# Side-chain swaps in an antibody Fv against a DUF6527 family protein

The target is a DUF6527 family protein from Enterobacterales: MCHILAKILRWLNFTHFDFITKKSKSYPLASEVNDEEIIFVTDSGVQKWACLRCPGQCGAVISLSLNQNRSPKWTLTTDLLNRSTLKPSIHQTNKCGCHFWITKGQVIWCKNGKPQKYN

The starting Fv, with VH and VL each numbered sequentially: VH: QVQLVQSGAEVKKPGSSVKVSCKASGGTLYDYAVSWVRQAPGQGLEWMGGIIPVYGLTNYAQKFQGRVTITADESTSTAYMELSSLRSEDTAVYYCARGGLLLLRLHAGAFGPEVIWGQGTTVTVSS VL: QSALTQPASVSASPGQSITISCTGTSSDVRLDYDVSWYQQHPGKAPKLLIFDDDTRISGVSHRFSGSKSGNTASLTISGLQAEDEADYYCASYLNNDTLVFGTGTKVTVL

Predicted structure:
Amino acid sequence: MCHILAKILRWLNFTHFDFITKKSKSYPLASEVNDEEIIFVTDSGVQKWACLRCPGQCGAVISLSLNQNRSPKWTLTTDLLNRSTLKPSIHQTNKCGCHFWITKGQVIWCKNGKPQKYN
Amino acid sequence: QVQLVQSGAEVKKPGSSVKVSCKASGGTLYDYAVSWVRQAPGQGLEWMGGIIPVYGLTNYAQKFQGRVTITADESTSTAYMELSSLRSEDTAVYYCARGGLLLLRLHAGAFGPEVIWGQGTTVTVSS
Amino acid sequence: QSALTQPASVSASPGQSITISCTGTSSDVRLDYDVSWYQQHPGKAPKLLIFDDDTRISGVSHRFSGSKSGNTASLTISGLQAEDEADYYCASYLNNDTLVFGTGTKVTVL
Repeated sequence: MCHILAKILRWLNFTHFDFITKKSKSYPLASEVNDEEIIFVTDSGVQKWACLRCPGQCGAVISLSLNQNRSPKWTLTTDLLNRSTLKPSIHQTNKCGCHFWITKGQVIWCKNGKPQKYN
Repeated sequence: QVQLVQSGAEVKKPGSSVKVSCKASGGTLYDYAVSWVRQAPGQGLEWMGGIIPVYGLTNYAQKFQGRVTITADESTSTAYMELSSLRSEDTAVYYCARGGLLLLRLHAGAFGPEVIWGQGTTVTVSS
Repeated sequence: QSALTQPASVSASPGQSITISCTGTSSDVRLDYDVSWYQQHPGKAPKLLIFDDDTRISGVSHRFSGSKSGNTASLTISGLQAEDEADYYCASYLNNDTLVFGTGTKVTVL
């Protein structure tokens, strides 16, 4: 329901986002993580993971632990349009090297964090 | 879809060495954790070690330190496990696995929990 | 290196629930690290069910659940079915660099 409303509002230029959040009780397979989606893995009120496809388009799925008893860890908050904010920033240190924030579903690139595009 | 194809069954004499290959078909091993796990007949799973080719990092279980060598060839998308000084107790099925089996929670993609297993390679050590 | 200890076997009738324990055997093999659970049917490679103590992989039945308290992790199978007859292994870490599997549990469905 809220996903449809958010997309309509974006289409009409009333809001902006790169990612919409969907809940799941199970950790997704890589093939199940669509572009423009954050999979929020949560069960019985326990927040476990946030999974998203790299916005640098290297094809990798990025999985962020929401377990506050682990290190490293992230916090996820979601607005009424199912747009999430993740803290702290996300740094993929493999070949992609992307470094960014997710704020209300929008990618905010860190300085020099946006990877160079290959042809 | 990615498949891991291992080299064929081998029969070896005690004291010799074996080298098992694991080739990624439809994908790469370069920026993934690759582990080797064995299972003797009727026995449990035993982690031998692993490699992260992009970083050139290898780790071995203490039991195998000094007898096992794990390498990767990025040009052929192939990982190798060599076990020396073979004994009858080394008779087992040897699996390669991509992903999942190394502790790396900070960075995504190549190190997620999803595991792709090879079909296994039977190594028999007999006199 | 110390092993993670599991019961050798567990059996129950269809529809019942079972719990498989996984316990570190010394202060050096404490379950301070996340625990994973694997299912293995005869002649097949293992299949990951649960990682990070309690996180189920997509495609795994919700009848499987994991938990950890103190030095003991547990896998619970509710509504036991014939296809659940298999060997089950916990896995965890001795340190950041090395993995250890538990001793394994054969589950028999009566």

The structures here are computed rather than measured, so read every effect on binding as a prediction drawn from them.

1. The first round tests VH L101I, and predicted target binding is preserved. This CDR-H3 position has no consistent contact with the target as either leucine or isoleucine. The swap keeps the size and hydrophobicity of the side chain and only moves its branch point, which apparently matters little with no partner to fit against. The starting design remains the current lead.

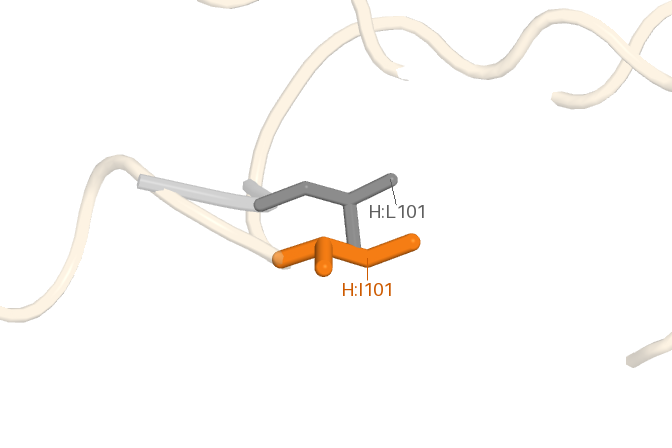
VH L101I, with the old side chain gray and the new one orange; target residues are blue in the close-ups, though none is near enough to appear here. Throughout, dashed lines are the polar contacts of just the one model drawn; the text goes by what most predictions agree on, which may be fewer bonds.

2. After VH L102F, the binder is predicted to hold the target about as tightly as the current lead does. We are one residue further along CDR-H3, and again neither side chain settles against the target. Phenylalanine offers more surface to bury than leucine, but the ring seems to find nothing across the interface to cover. The leucine stays.

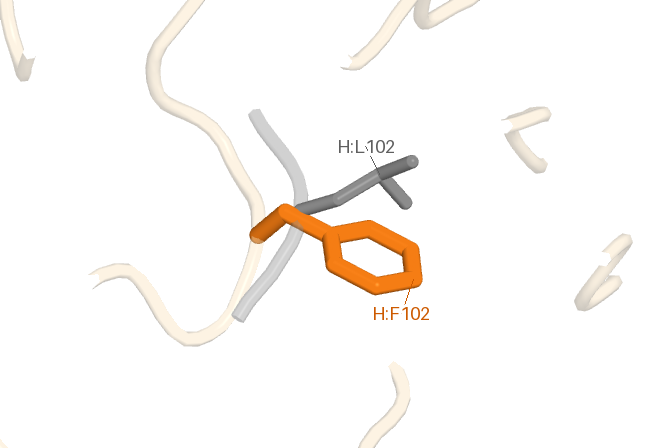
VH L102F, with no target residue close enough to be drawn.

3. Think of VL I57M as an upgrade to predicted binding. The isoleucine, in CDR-L2, rests against Y27 in a target loop, and the methionine keeps that same partner. The difference is therefore probably one of fit: methionine is longer, unbranched and more flexible, and its polarizable sulfur tends to sit well beside an aromatic ring. The design with VL M57 becomes the current lead.

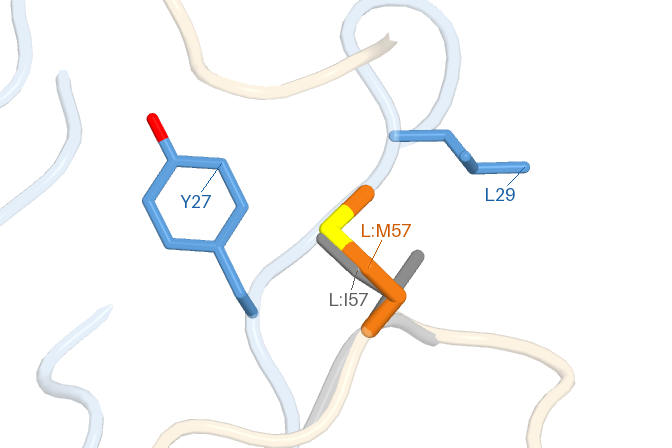
VL I57M beside target Y27 and L29.

4. Flagging VH A110P with VL M57I/N96D: probably looser than the current lead, by prediction. In CDR-H3, VH A110 grazes target V61, Q92 and N94, and the proline adds only a glancing approach to target A60. VL 96, in CDR-L3, has no stable partner before or after, while VL 57 still meets target Y27 as isoleucine. Elsewhere, VH Y55 loses its packing against target N94, and VH E114 its packing against target L29. Undoing round 3 plausibly contributes, and proline may strain CDR-H3, but the swaps come together and I cannot divide the cost among them. None is kept.

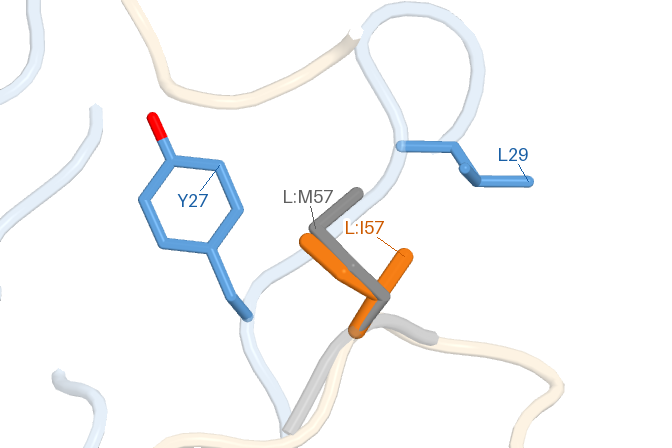
VL M57I, one of this round's swaps, with target Y27 and L29.

5. With VL D34P, the binder outperforms the current lead in modelled binding. This CDR-L1 residue only brushes target R70, whether it is aspartate or proline. An acid near an arginine may look useful, but this one forms no salt bridge, so there is little to give up. Proline might steady the loop or reduce charge crowding near the aspartates of CDR-L2, though the contacts do not establish either explanation. VH Y55 loses its packing against target N94 here too, which suggests that this loss alone does not explain round 4. VL P34 joins M57 in the current lead.

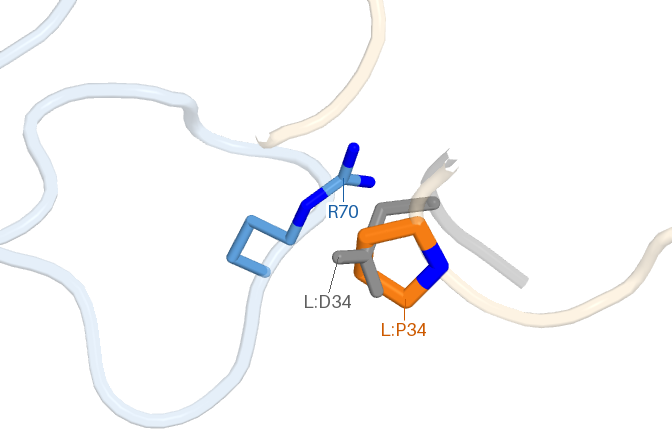
VL D34P next to target R70.

6. The next mutant is VL R56L; computed target binding is essentially unchanged. The arginine, in CDR-L2, makes a main-chain hydrogen bond to the backbone of target Y27 and a salt bridge to target D43. Leucine gives up the salt bridge and keeps the hydrogen bond, which does not need the arginine side chain. I infer that the charge pair adds little overall, as often happens when water competes well for both partners. The swap is not carried forward.

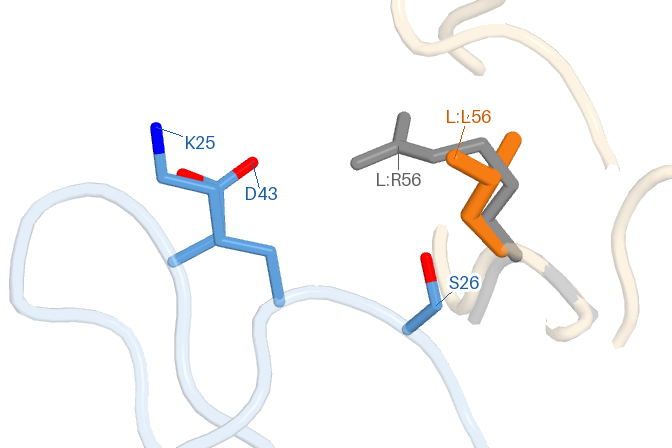
VL R56L with target K25, S26 and D43.

7. After VH Y30K, the binder's expected hold on the target is about the same as the current lead's. This CDR-H1 tyrosine lies against target K95 in the starting model, but has no dependable contact in the current lead. Lysine brings a positive charge close to target K95, which ought to be unfavorable. Both side chains are long and mobile, so they may be able to ease the repulsion at little cost. VH Y30 is retained.

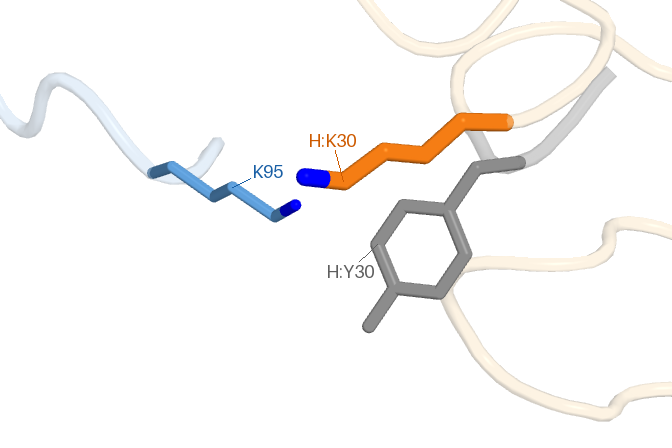
VH Y30K near target K95.

8. VL D53Q reads as a downgrade to predicted binding. The CDR-L2 aspartate forms a salt bridge with target R70, whereas glutamine makes only marginal contact with it. Glutamine is still polar, but a neutral amide cannot complement a guanidinium group the way a carboxylate does, and the missing charge is the likely cause. Set beside round 6, this suggests that salt bridges in the same loop can differ in worth. The current lead keeps VL D53.

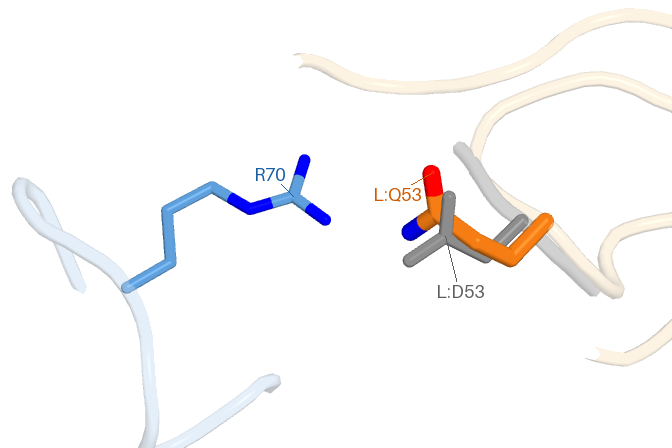
VL D53Q alongside target R70.

9. Flagging VL D52T, which is predicted to be far looser than the current lead. This CDR-L2 aspartate does double duty, lying against target W49 while pairing with target R70. With threonine, the binder cannot be placed on the target with any confidence, so there are no new contacts to interpret. Working from the old ones, I suspect that a neutral, beta-branched residue loses the charge pair and may also fit poorly beside the tryptophan. The swap is dropped.

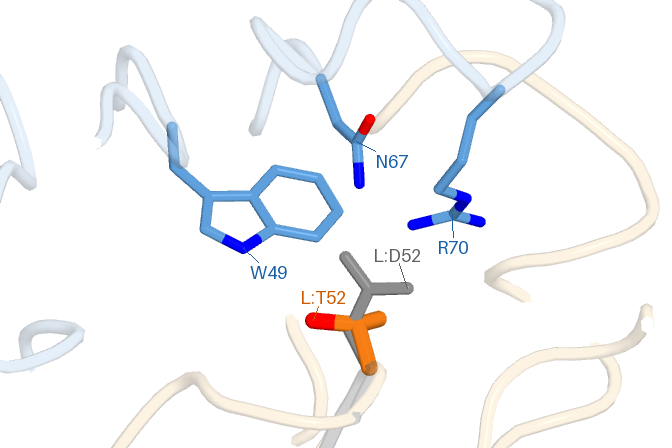
VL D52T with target W49, N67 and R70.

10. With VL D52Y, the binder underperforms the current lead by a wide margin in predicted binding. The tyrosine makes contact with both target W49 and R70, but the aspartate's salt bridge is gone. Framework residue VL K68 also comes close to target R70, putting like charges together. A small neutral residue and a large aromatic one now share a heavy penalty, so the simplest reading is that this position needs its negative charge and that packing does not replace it. VL D52 stays.

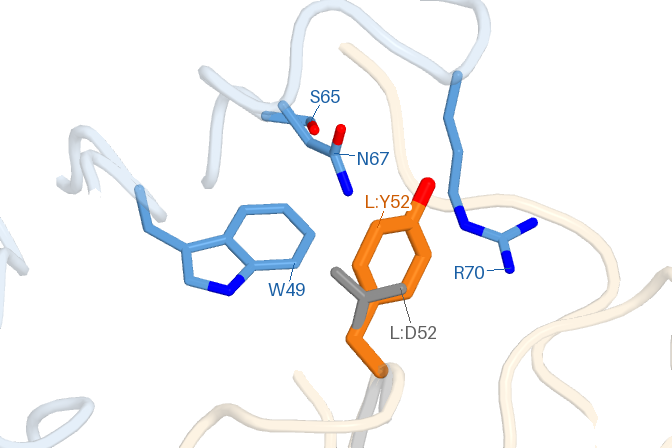
VL D52Y among target W49, S65, N67 and R70.

11. In the mutant VH E114P, modelled target binding is diminished. The CDR-H3 glutamate leans on target L29 and hydrogen-bonds to the backbone of target A30, while proline has no lasting contact. The binder also shifts on the target: VH P113 leaves target Y27, and VH L101, L102 and L104 pick up target Y27, A60 and I62, respectively. That new packing apparently does not make up for what is lost. Proline both removes the carboxylate and restricts the backbone, and either could be responsible. The current lead is unchanged.

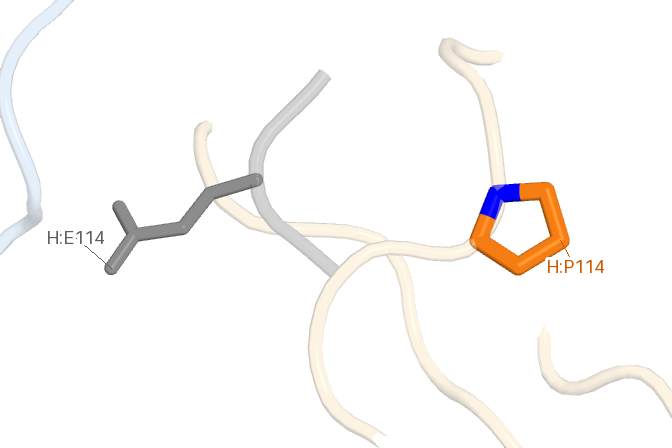
VH E114P, with the old binder laid onto the new pose and no target residue near enough to be drawn.

12. After VH R105E, the binder is expected to hold the target more loosely than the current lead does. The arginine, in CDR-H3, just skims target P72, and glutamate has no regular partner. Losing so light a contact does not really explain the result. Reversing the charge could alter the loop's conformation or its longer-range electrostatics, but that is conjecture. VH R105 is kept.

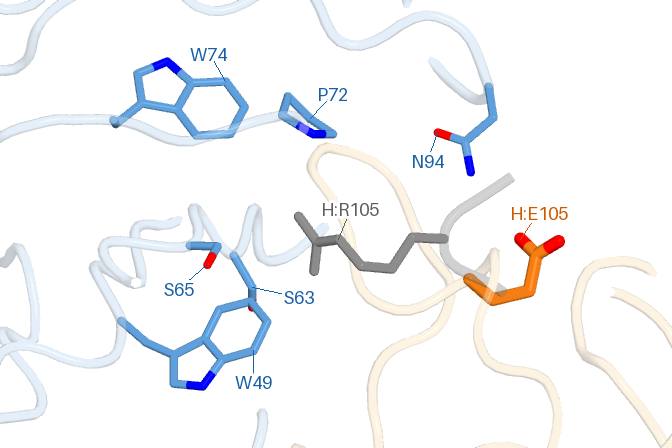
VH R105E with nearby target residues, including W49, P72 and W74.

13. Think of VH V54S with VL R30K/R56I as a step up in predicted binding. Neither VH 54 in CDR-H2 nor VL 30 in CDR-L1 engages the target consistently, before or after. VL I56 behaves like the leucine of round 6, keeping the backbone hydrogen bond with target Y27 and losing the salt bridge to target D43. A beta-branched residue might favor an extended backbone suited to that bond, but no variant isolates it, and the contacts do not show where the gain arises. All three swaps pass into the current lead.

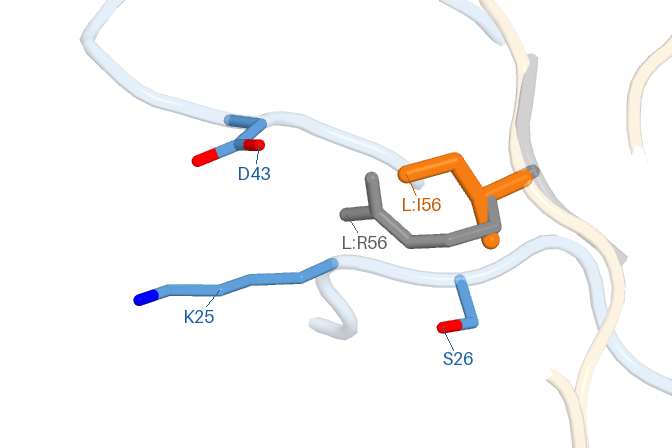
VL R56I, one of this round's swaps, with target K25, S26 and D43.

14. Flagging VL Y93D: probably indistinguishable from the current lead in computed binding. Trading an aromatic ring for a short acid is a big chemical change, but this CDR-L3 position makes no persistent target contact in either form. That presumably explains the tolerance, and the tyrosine stays.

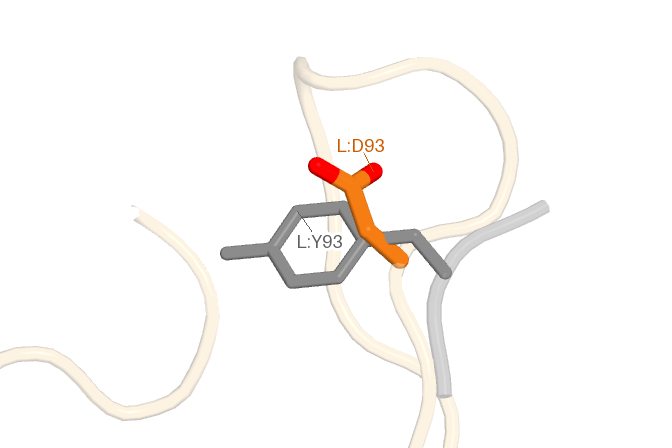
VL Y93D, with no target residue within drawing distance.

The best design overall comes from round 13. It carries VH V54S and VL R30K/D34P/R56I/I57M, has a confidently modelled interface, and is predicted to bind far better than the starting Fv.

Its sequence is: VH: QVQLVQSGAEVKKPGSSVKVSCKASGGTLYDYAVSWVRQAPGQGLEWMGGIIPSYGLTNYAQKFQGRVTITADESTSTAYMELSSLRSEDTAVYYCARGGLLLLRLHAGAFGPEVIWGQGTTVTVSS VL: QSALTQPASVSASPGQSITISCTGTSSDVKLDYPVSWYQQHPGKAPKLLIFDDDTIMSGVSHRFSGSKSGNTASLTISGLQAEDEADYYCASYLNNDTLVFGTGTKVTVL

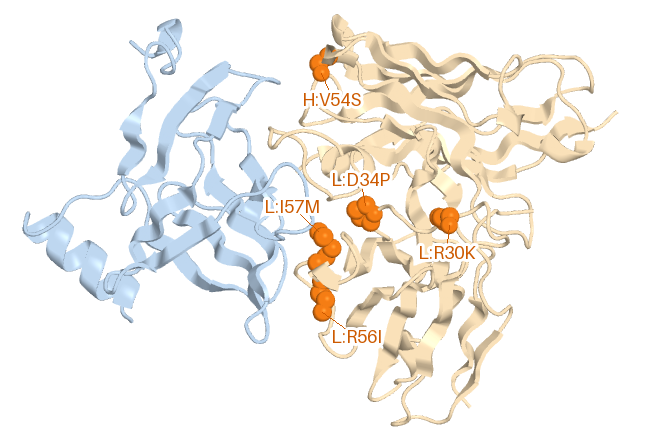
The whole final complex, with the target pale blue, the binder pale orange and the side chains that differ from the start as orange spheres.

What the predictions favor most clearly is negative charge facing target R70. Keep aspartate at VL 53 and especially at VL 52, which also lies against target W49. Nearby, at VL 34, proline is preferred to aspartate and rests against target R70 in the final model, so an acid seems to earn its place there only when it can form the salt bridge.

The other main anchor is the target loop around Y27. VL I56 and S58 hydrogen-bond to that tyrosine's backbone, while VL F51, T55 and M57 and VH P113 gather around it. The predictions prefer flexible methionine to isoleucine at VL 57, accept a hydrophobic residue at VL 56, and favor glutamate over proline at VH 114, where it reaches target L29 and the backbone of A30. The final model also pairs VL D54 with target K48 and VH D31 with target K95, and sets VH L104 and A108 against target W49 and W74, respectively. Acids and nonpolar side chains suit those partners, although no swap tests them.

The things to avoid, on these predictions, are neutralizing VL D52 or D53, putting proline at VH 114, and reversing the charge of VH R105. Expect little from single swaps at positions that do not engage the target, and do not count on new packing to repay a lost polar anchor.